# Designing a nanobody against an acyl carrier protein

The target is an acyl carrier protein from Streptomyces: MSADMFTIDILRRILLEGAGADDEAAITGDISQMSFEELGYDSLAALETGARIGREYGLELEDSTILDTDTLGELVTSVNQQIQALRTV

The starting nanobody, numbered sequentially along its chain, is: QVQLVESGGGLVQAGGSLRLSCAASRSNVRLLLVGWYRQAPGKQRELVADIFIGGITNYADSVKGRFTIARDNAKNTAYLQMNSLKPEDTAVYYCNANVQYEGRQHLWGQGTQVTVSS

Co-folded model of the target and the binder:
Amino acid sequence: MSADMFTIDILRRILLEGAGADDEAAITGDISQMSFEELGYDSLAALETGARIGREYGLELEDSTILDTDTLGELVTSVNQQIQALRTV
Amino acid sequence: QVQLVESGGGLVQAGGSLRLSCAASRSNVRLLLVGWYRQAPGKQRELVADIFIGGITNYADSVKGRFTIARDNAKNTAYLQMNSLKPEDTAVYYCNANVQYEGRQHLWGQGTQVTVSS
Repeated sequence: MSADMFTIDILRRILLEGAGADDEAAITGDISQMSFEELGYDSLAALETGARIGREYGLELEDSTILDTDTLGELVTSVNQQIQALRTV
Repeated sequence: QVQLVESGGGLVQAGGSLRLSCAASRSNVRLLLVGWYRQAPGKQRELVADIFIGGITNYADSVKGRFTIARDNAKNTAYLQMNSLKPEDTAVYYCNANVQYEGRQHLWGQGTQVTVSS
């Protein structure tokens, strides 16, 4: 039960919910080593993605958590650290 | 203060079903993360299932396919539907939640006994 609660597959779903049909091909593969910039996201789109994550998990993600990550895999790690805080205290 | 109020436990024959409920004692409470842990005599407490405010769920391997967690945000209530119950499911089930009510609070229910007879 200590497995990560937020996964790259969940992130992909959230990205797909924000994209039109023509954008889906960019995010169907392994995106864990990609950045928001490589996916074509500007800072506002990246922050909106963070806001969607926060709404689903009941988190208040700092803008720096979203904007300072180099890869989507790092973002997943950071979000899971905050999810664990919901469970422990 | 906010409390979690649990109900739905009891004695049931193996193969039967029970539904547990966990409700917040106050209005205007948001259940950010809510779920059940269980503890059998002499064993460590373990997570059974939980559900985030956005609806993402997690289950212990031992209950996947048999238990379903759901939530009704209008009633500030979570439900654990327990089907195909086995004697090894016998335990005290504790609701646990992280809530938003005048700030964030982490709450435990008092527990409800589930006993599954063979």

Nothing here was tested in the lab, so all structures and effects on binding are computed predictions.

1. What does G54->A do in the binder's CDR2? It is predicted to weaken binding. In the starting design, our baseline, G54 makes a backbone-to-backbone hydrogen bond with the target's E56, whereas the alanine variant cannot be placed reliably on the target. Glycine allows close approaches and unusual backbone angles, so even a methyl group may interfere with that bond.

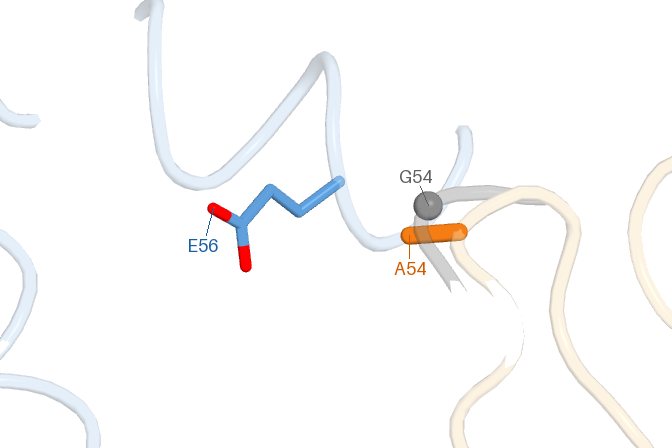
G54->A beside the target's E56, with the old side chain in gray, the new one in orange and target residues in blue. Throughout, dashed lines are the polar contacts of just the one model drawn; the discussion ignores those that don't recur across predictions.

2. How does L33->V, in CDR1, fare? Predicted binding is weaker. The baseline's L33 rests against the target's R87, and with valine the binding arrangement becomes uncertain. Valine is also hydrophobic, but it is shorter and branches nearer the backbone, so it may fail to reach the arginine's carbon chain.

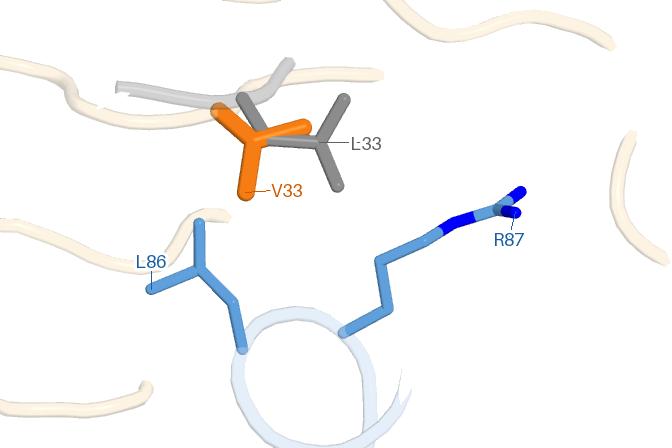
L33->V with the target's L86 and R87.

3. What about L33->R/N98->G, spanning CDR1 and CDR3? The pair is expected to reduce affinity. Besides L33's contact with the target's R87, the baseline has N98 lying against the target's L86 and hydrogen bonding to its backbone. No dependable complex emerges for the variant. Arginine could repel R87, and glycine has no side chain to engage L86, so either might be responsible.

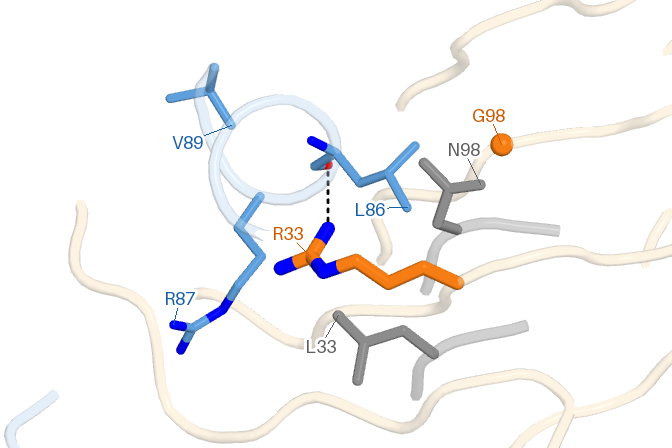
L33->R/N98->G with the target's L86, R87 and V89.

4. Does I53->T in CDR2 make a difference? The predicted effect is negative. I53 only grazes the target's R55, E56, Y57 and G58, yet the threonine variant has no well-defined position on the target. Such light contacts hardly explain the loss. Perhaps the larger, nonpolar isoleucine helps shape the loop next to the binder's G54.

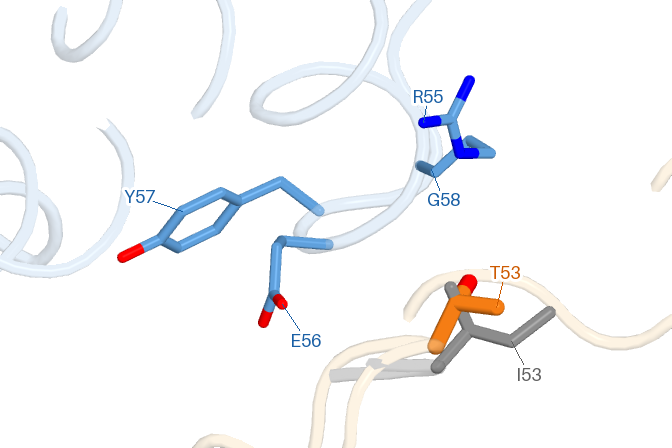
I53->T near the target's R55, E56, Y57 and G58.

5. What happens with L33->V/G54->Y? This variant is predicted to weaken binding. It alters both the leucine that meets the target's R87 and the glycine that bonds to the target's E56, and its placement is unreliable. The valine was already unfavorable alone, so we learn little about tyrosine except that it offers no rescue.

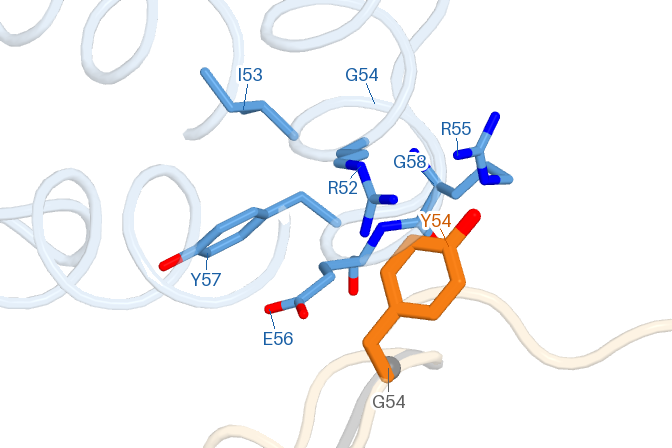
G54->Y overlaid on the baseline's pose, beside the target's stretch from R52 to G58.

6. And D50->N/I56->A, both in CDR2? Predicted binding is weaker. In the baseline, D50 forms a salt bridge with the target's R87 and I56 leans on the target's Y57. The variant yields no trustworthy complex. Asparagine keeps aspartate's shape without its charge, while alanine gives up most of isoleucine's hydrophobic surface, and either loss could matter.

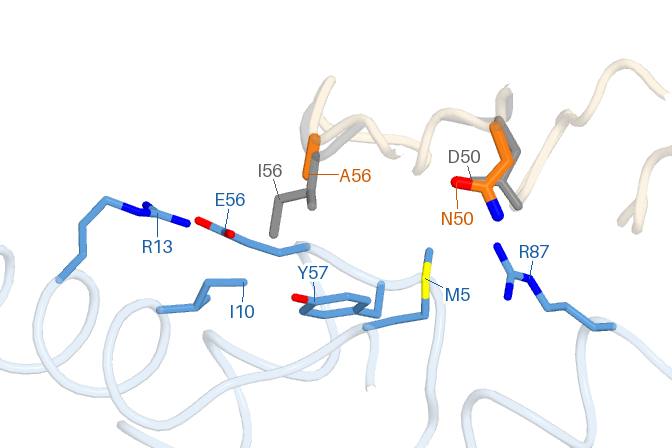
D50->N/I56->A overlaid on the baseline's pose, with the target's M5, Y57 and R87 among the residues drawn.

7. What comes of D50->N/Y59->E, also in CDR2? Affinity is expected to fall, and the binding geometry is again uncertain. The binder's Y59 has no persistent contact with the target, which makes D50's salt bridge to the target's R87 the more obvious suspect. Still, D50->N is not tested alone, so this remains an inference.

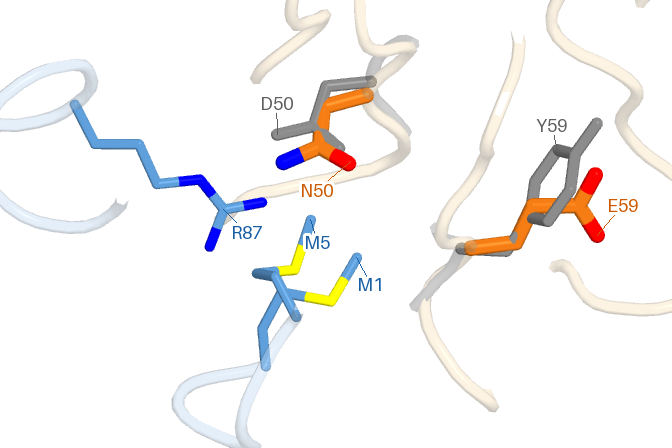
D50->N/Y59->E overlaid on the baseline's pose, with the target's M1, M5 and R87.

8. How does CDR2 respond to F52->Y/G54->L? The predicted effect on binding is negative. F52 sits against the target's M5, Y57 and I83, and the variant finds no convincing fit. Tyrosine would bring a hydroxyl to this largely nonpolar patch, while leucine could crowd the backbone bond from position 54 to the target's E56. Since even alanine was unfavorable there, the leucine alone might account for the result.

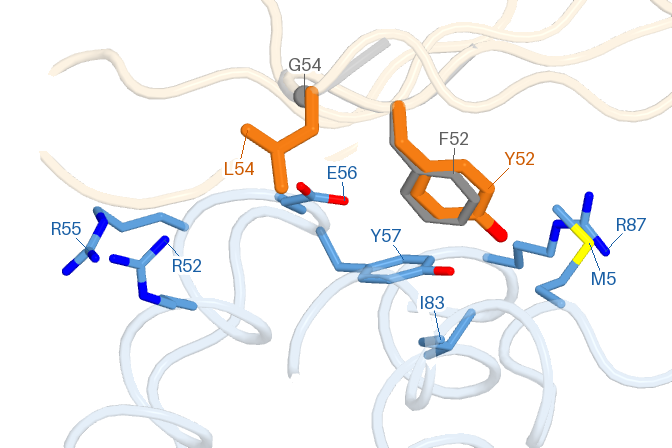
F52->Y/G54->L overlaid on the baseline's pose, with target residues including M5, E56, Y57 and I83.

9. What does reversing a CDR1 charge with R30->E do? It is predicted to strengthen binding. Neither the arginine nor the glutamate keeps steady contact with the target, so contacts do not explain the gain. An indirect effect on the loop's shape is possible. The variant with E30 becomes the baseline.

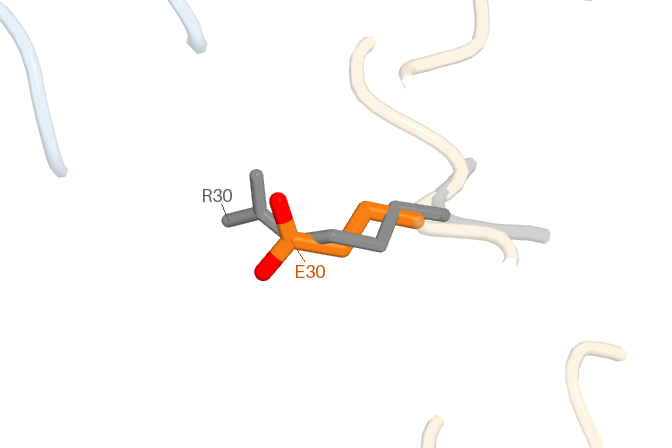
R30->E, with no target residue near enough to be drawn.

10. Where does T57->K/N96->H, in CDR2 and CDR3, lead? Predicted binding is essentially unchanged. T57 brushed the target's M5, and lysine makes no lasting contact. H96 reaches the target's R87 and T88, which N96 did not, while the binder's H106 gains contact with the target's L86 and a hydrogen bond to the backbone of A85. Added contacts need not bring a net benefit, and the baseline stays as it is.

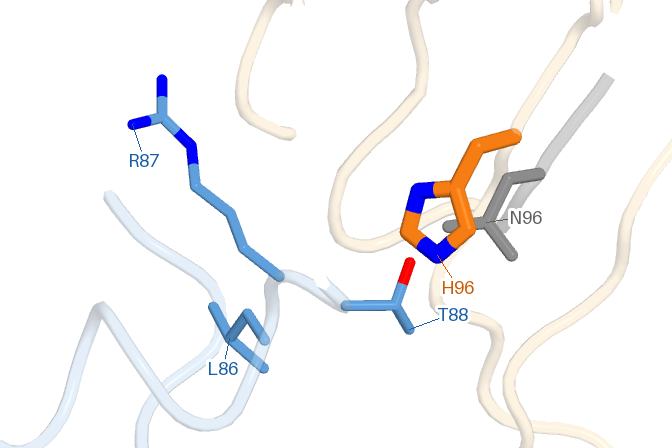
N96->H with the target's L86, R87 and T88.

11. What is the effect of G54->K in CDR2? Predicted binding is far weaker. One might expect lysine to pair with the target's E56, but the baseline's bond there runs between backbones, and the variant has no reliable binding mode. Alanine, tyrosine, leucine and lysine have now all appeared here in unfavorable variants, suggesting that this site needs glycine's small size or flexibility.

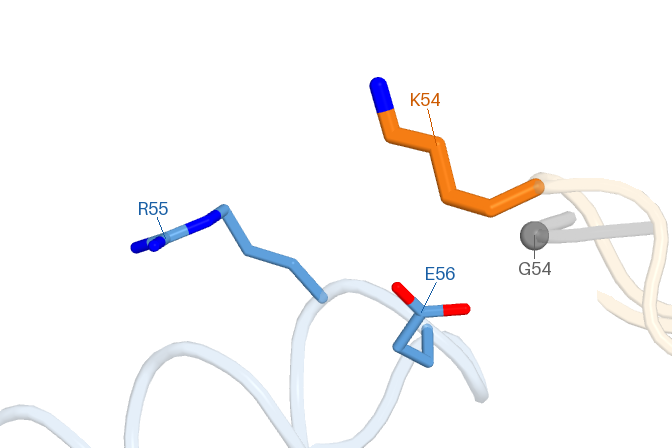
G54->K beside the target's R55 and E56.

12. How does L33->S in CDR1 compare with the baseline? It is expected to reduce affinity sharply. In the current baseline, L33 lies against both L86 and R87 of the target, while the serine variant cannot be positioned with confidence. A small polar side chain probably leaves their nonpolar surfaces uncovered.

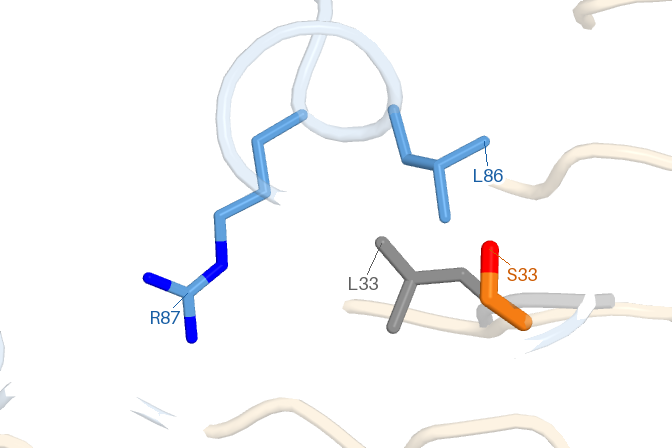
L33->S overlaid on the baseline's pose, next to the target's L86 and R87.

13. And L33->E at the same position? The predicted effect is negative. Glutamate could in principle pair with the target's R87, but it would also put a charge against the target's L86, and no credible complex results. Together with valine, arginine and serine, this suggests that the site depends on leucine's combination of reach and hydrophobicity.

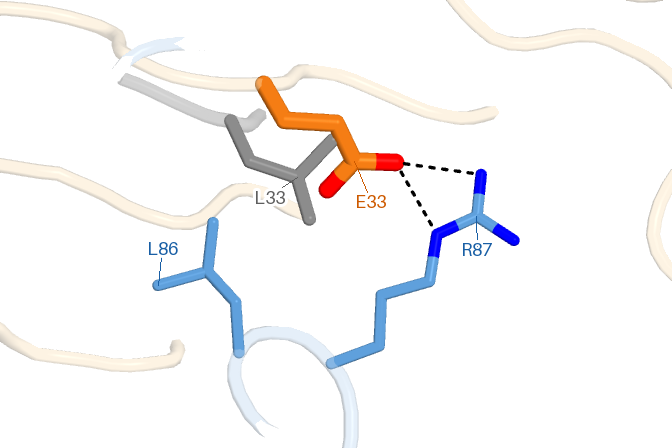
L33->E with the target's L86 and R87.

14. What follows from L32->I/N58->E, in CDR1 and CDR2? The pair is expected to enhance affinity. L32 only skimmed the target's Y57 and G58, whereas I32 settles against its G58 and L86. E58 keeps the asparagine's contact with the target's M5 and adds a salt bridge to R87, the arginine that the binder's D50 also engages. Closer packing and charge pairing could each contribute, and both replacements join the baseline.

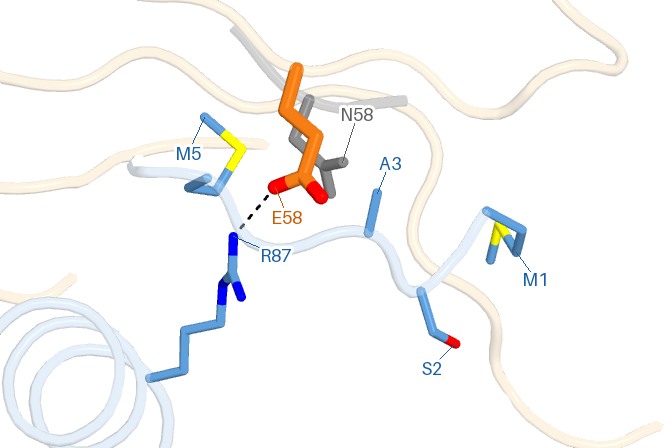
N58->E with the target's M1, S2, A3, M5 and R87.

15. What does R104->L do in CDR3? It is predicted to weaken binding. R104 donates a hydrogen bond to the backbone of the target's G58, which a leucine side chain cannot do. L104 makes no sustained contact, and the binder's H106 also loses touch with the target's T88. The arginine may therefore help hold CDR3 in place.

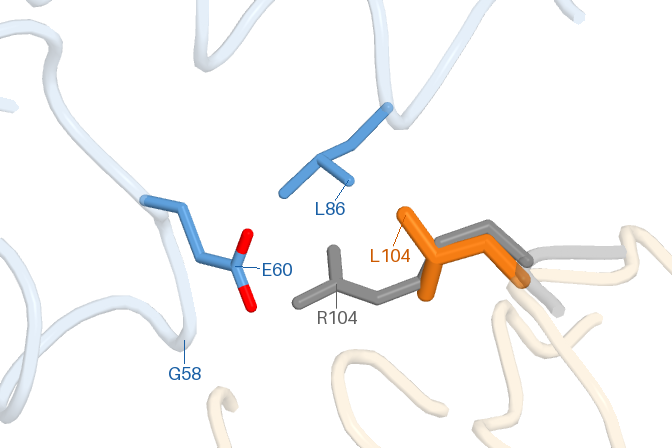
R104->L near the target's G58, E60 and L86.

16. How does F52->L/I56->L, within CDR2, turn out? Predicted binding is much stronger. L52 keeps phenylalanine's contacts with the target's Y57 and I83 but gives up M5 and L86. Where I56 met only the target's Y57, L56 also lies against D4, M5 and F6, and its backbone hydrogen bonds to R87. Nearby, the binder's I53 now rests on Y57, and its T57 bonds to the target's D4 through both backbone and side chain. There are losses too: the binder's I32 leaves L86, its E58 leaves M5, and its N98 no longer bonds to L86's backbone. A smaller residue at 52 and a differently branched one at 56 may let the loop seat closer to the target's N-terminal segment. Their shares cannot be separated, and both enter the baseline.

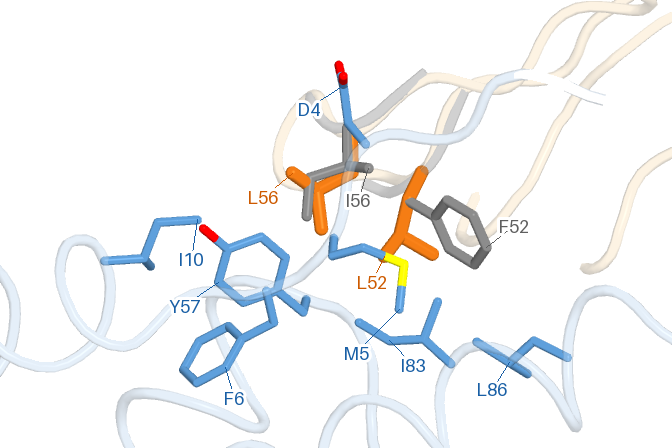
F52->L/I56->L with the previous binder overlaid on the new pose, among the target's D4, M5, F6, I10, Y57, I83 and L86.

17. What about L52->I/R104->P, in CDR2 and CDR3? This variant is expected to reduce affinity. I52 retains leucine's contacts with the target's Y57 and I83, and the binder's I32 regains L86. Proline, however, loses R104's hydrogen bond to the backbone of the target's G58 and makes no stable contact of its own. That echoes R104->L and points to position 104, although a cost from isoleucine cannot be excluded.

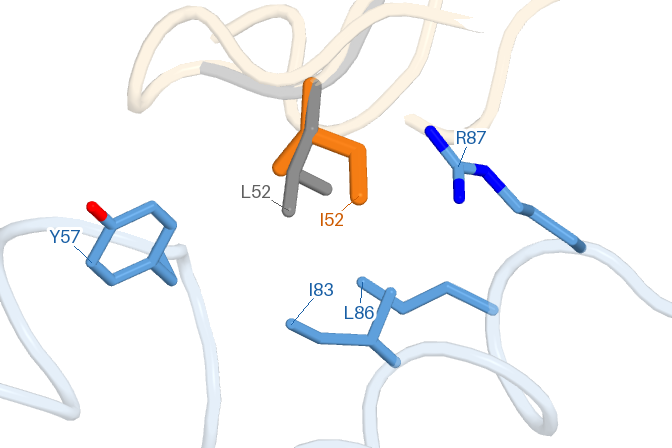
L52->I with the target's Y57, I83, L86 and R87.

The best design is variant 16, which carries R30->E/L32->I/F52->L/I56->L/N58->E. Its interface is modelled with confidence, and its predicted binding is far stronger than that of the starting nanobody.

Its sequence is: QVQLVESGGGLVQAGGSLRLSCAASRSNVELILVGWYRQAPGKQRELVADILIGGLTEYADSVKGRFTIARDNAKNTAYLQMNSLKPEDTAVYYCNANVQYEGRQHLWGQGTQVTVSS

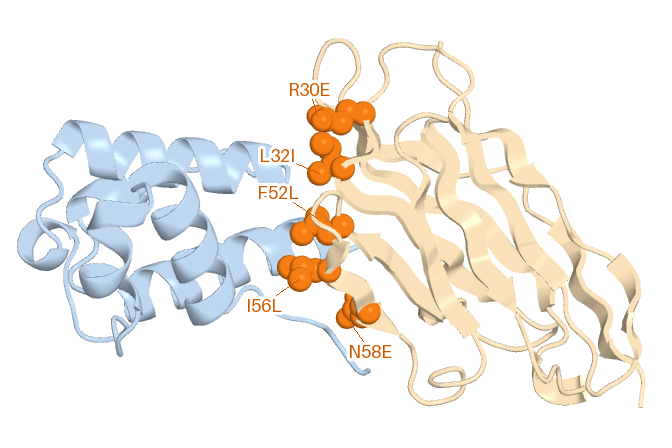
The final complex, with the target in pale blue, the binder in pale orange and the side chains that differ from the start as orange spheres.

So what does this target want from a binder? The predictions favor a central role for CDR2, with aliphatic side chains covering the target's nonpolar surface. The binder's L52 meets Y57 and I83, its I53 meets Y57, and its L56 spans Y57 and the stretch from D4 to F6. From CDR1, L33 covers the target's L86 and R87, and I32 rests on its G58.

Around that packing, the predictions favor specific polar partners: acidic residues at binder positions 50 and 58 for the target's R87, glycine at 54 for the backbone bond to E56, and arginine at 104 for the backbone of G58. The target's ends extend the modelled interface. Its N-terminal residues hydrogen bond with the binder's T57, Y59, D61 and K64, while its V89 lies against the binder's Y37, H106 and W108. Glutamate at binder position 30 is also favored, for reasons the contacts do not reveal.

The changes to avoid, according to these predictions, are adding a side chain at binder position 54, making 33 shorter, polar or charged, putting threonine at 53, and removing the hydrogen bond donor at 104. Neutralizing D50 also looks risky, though it was only tried alongside other replacements.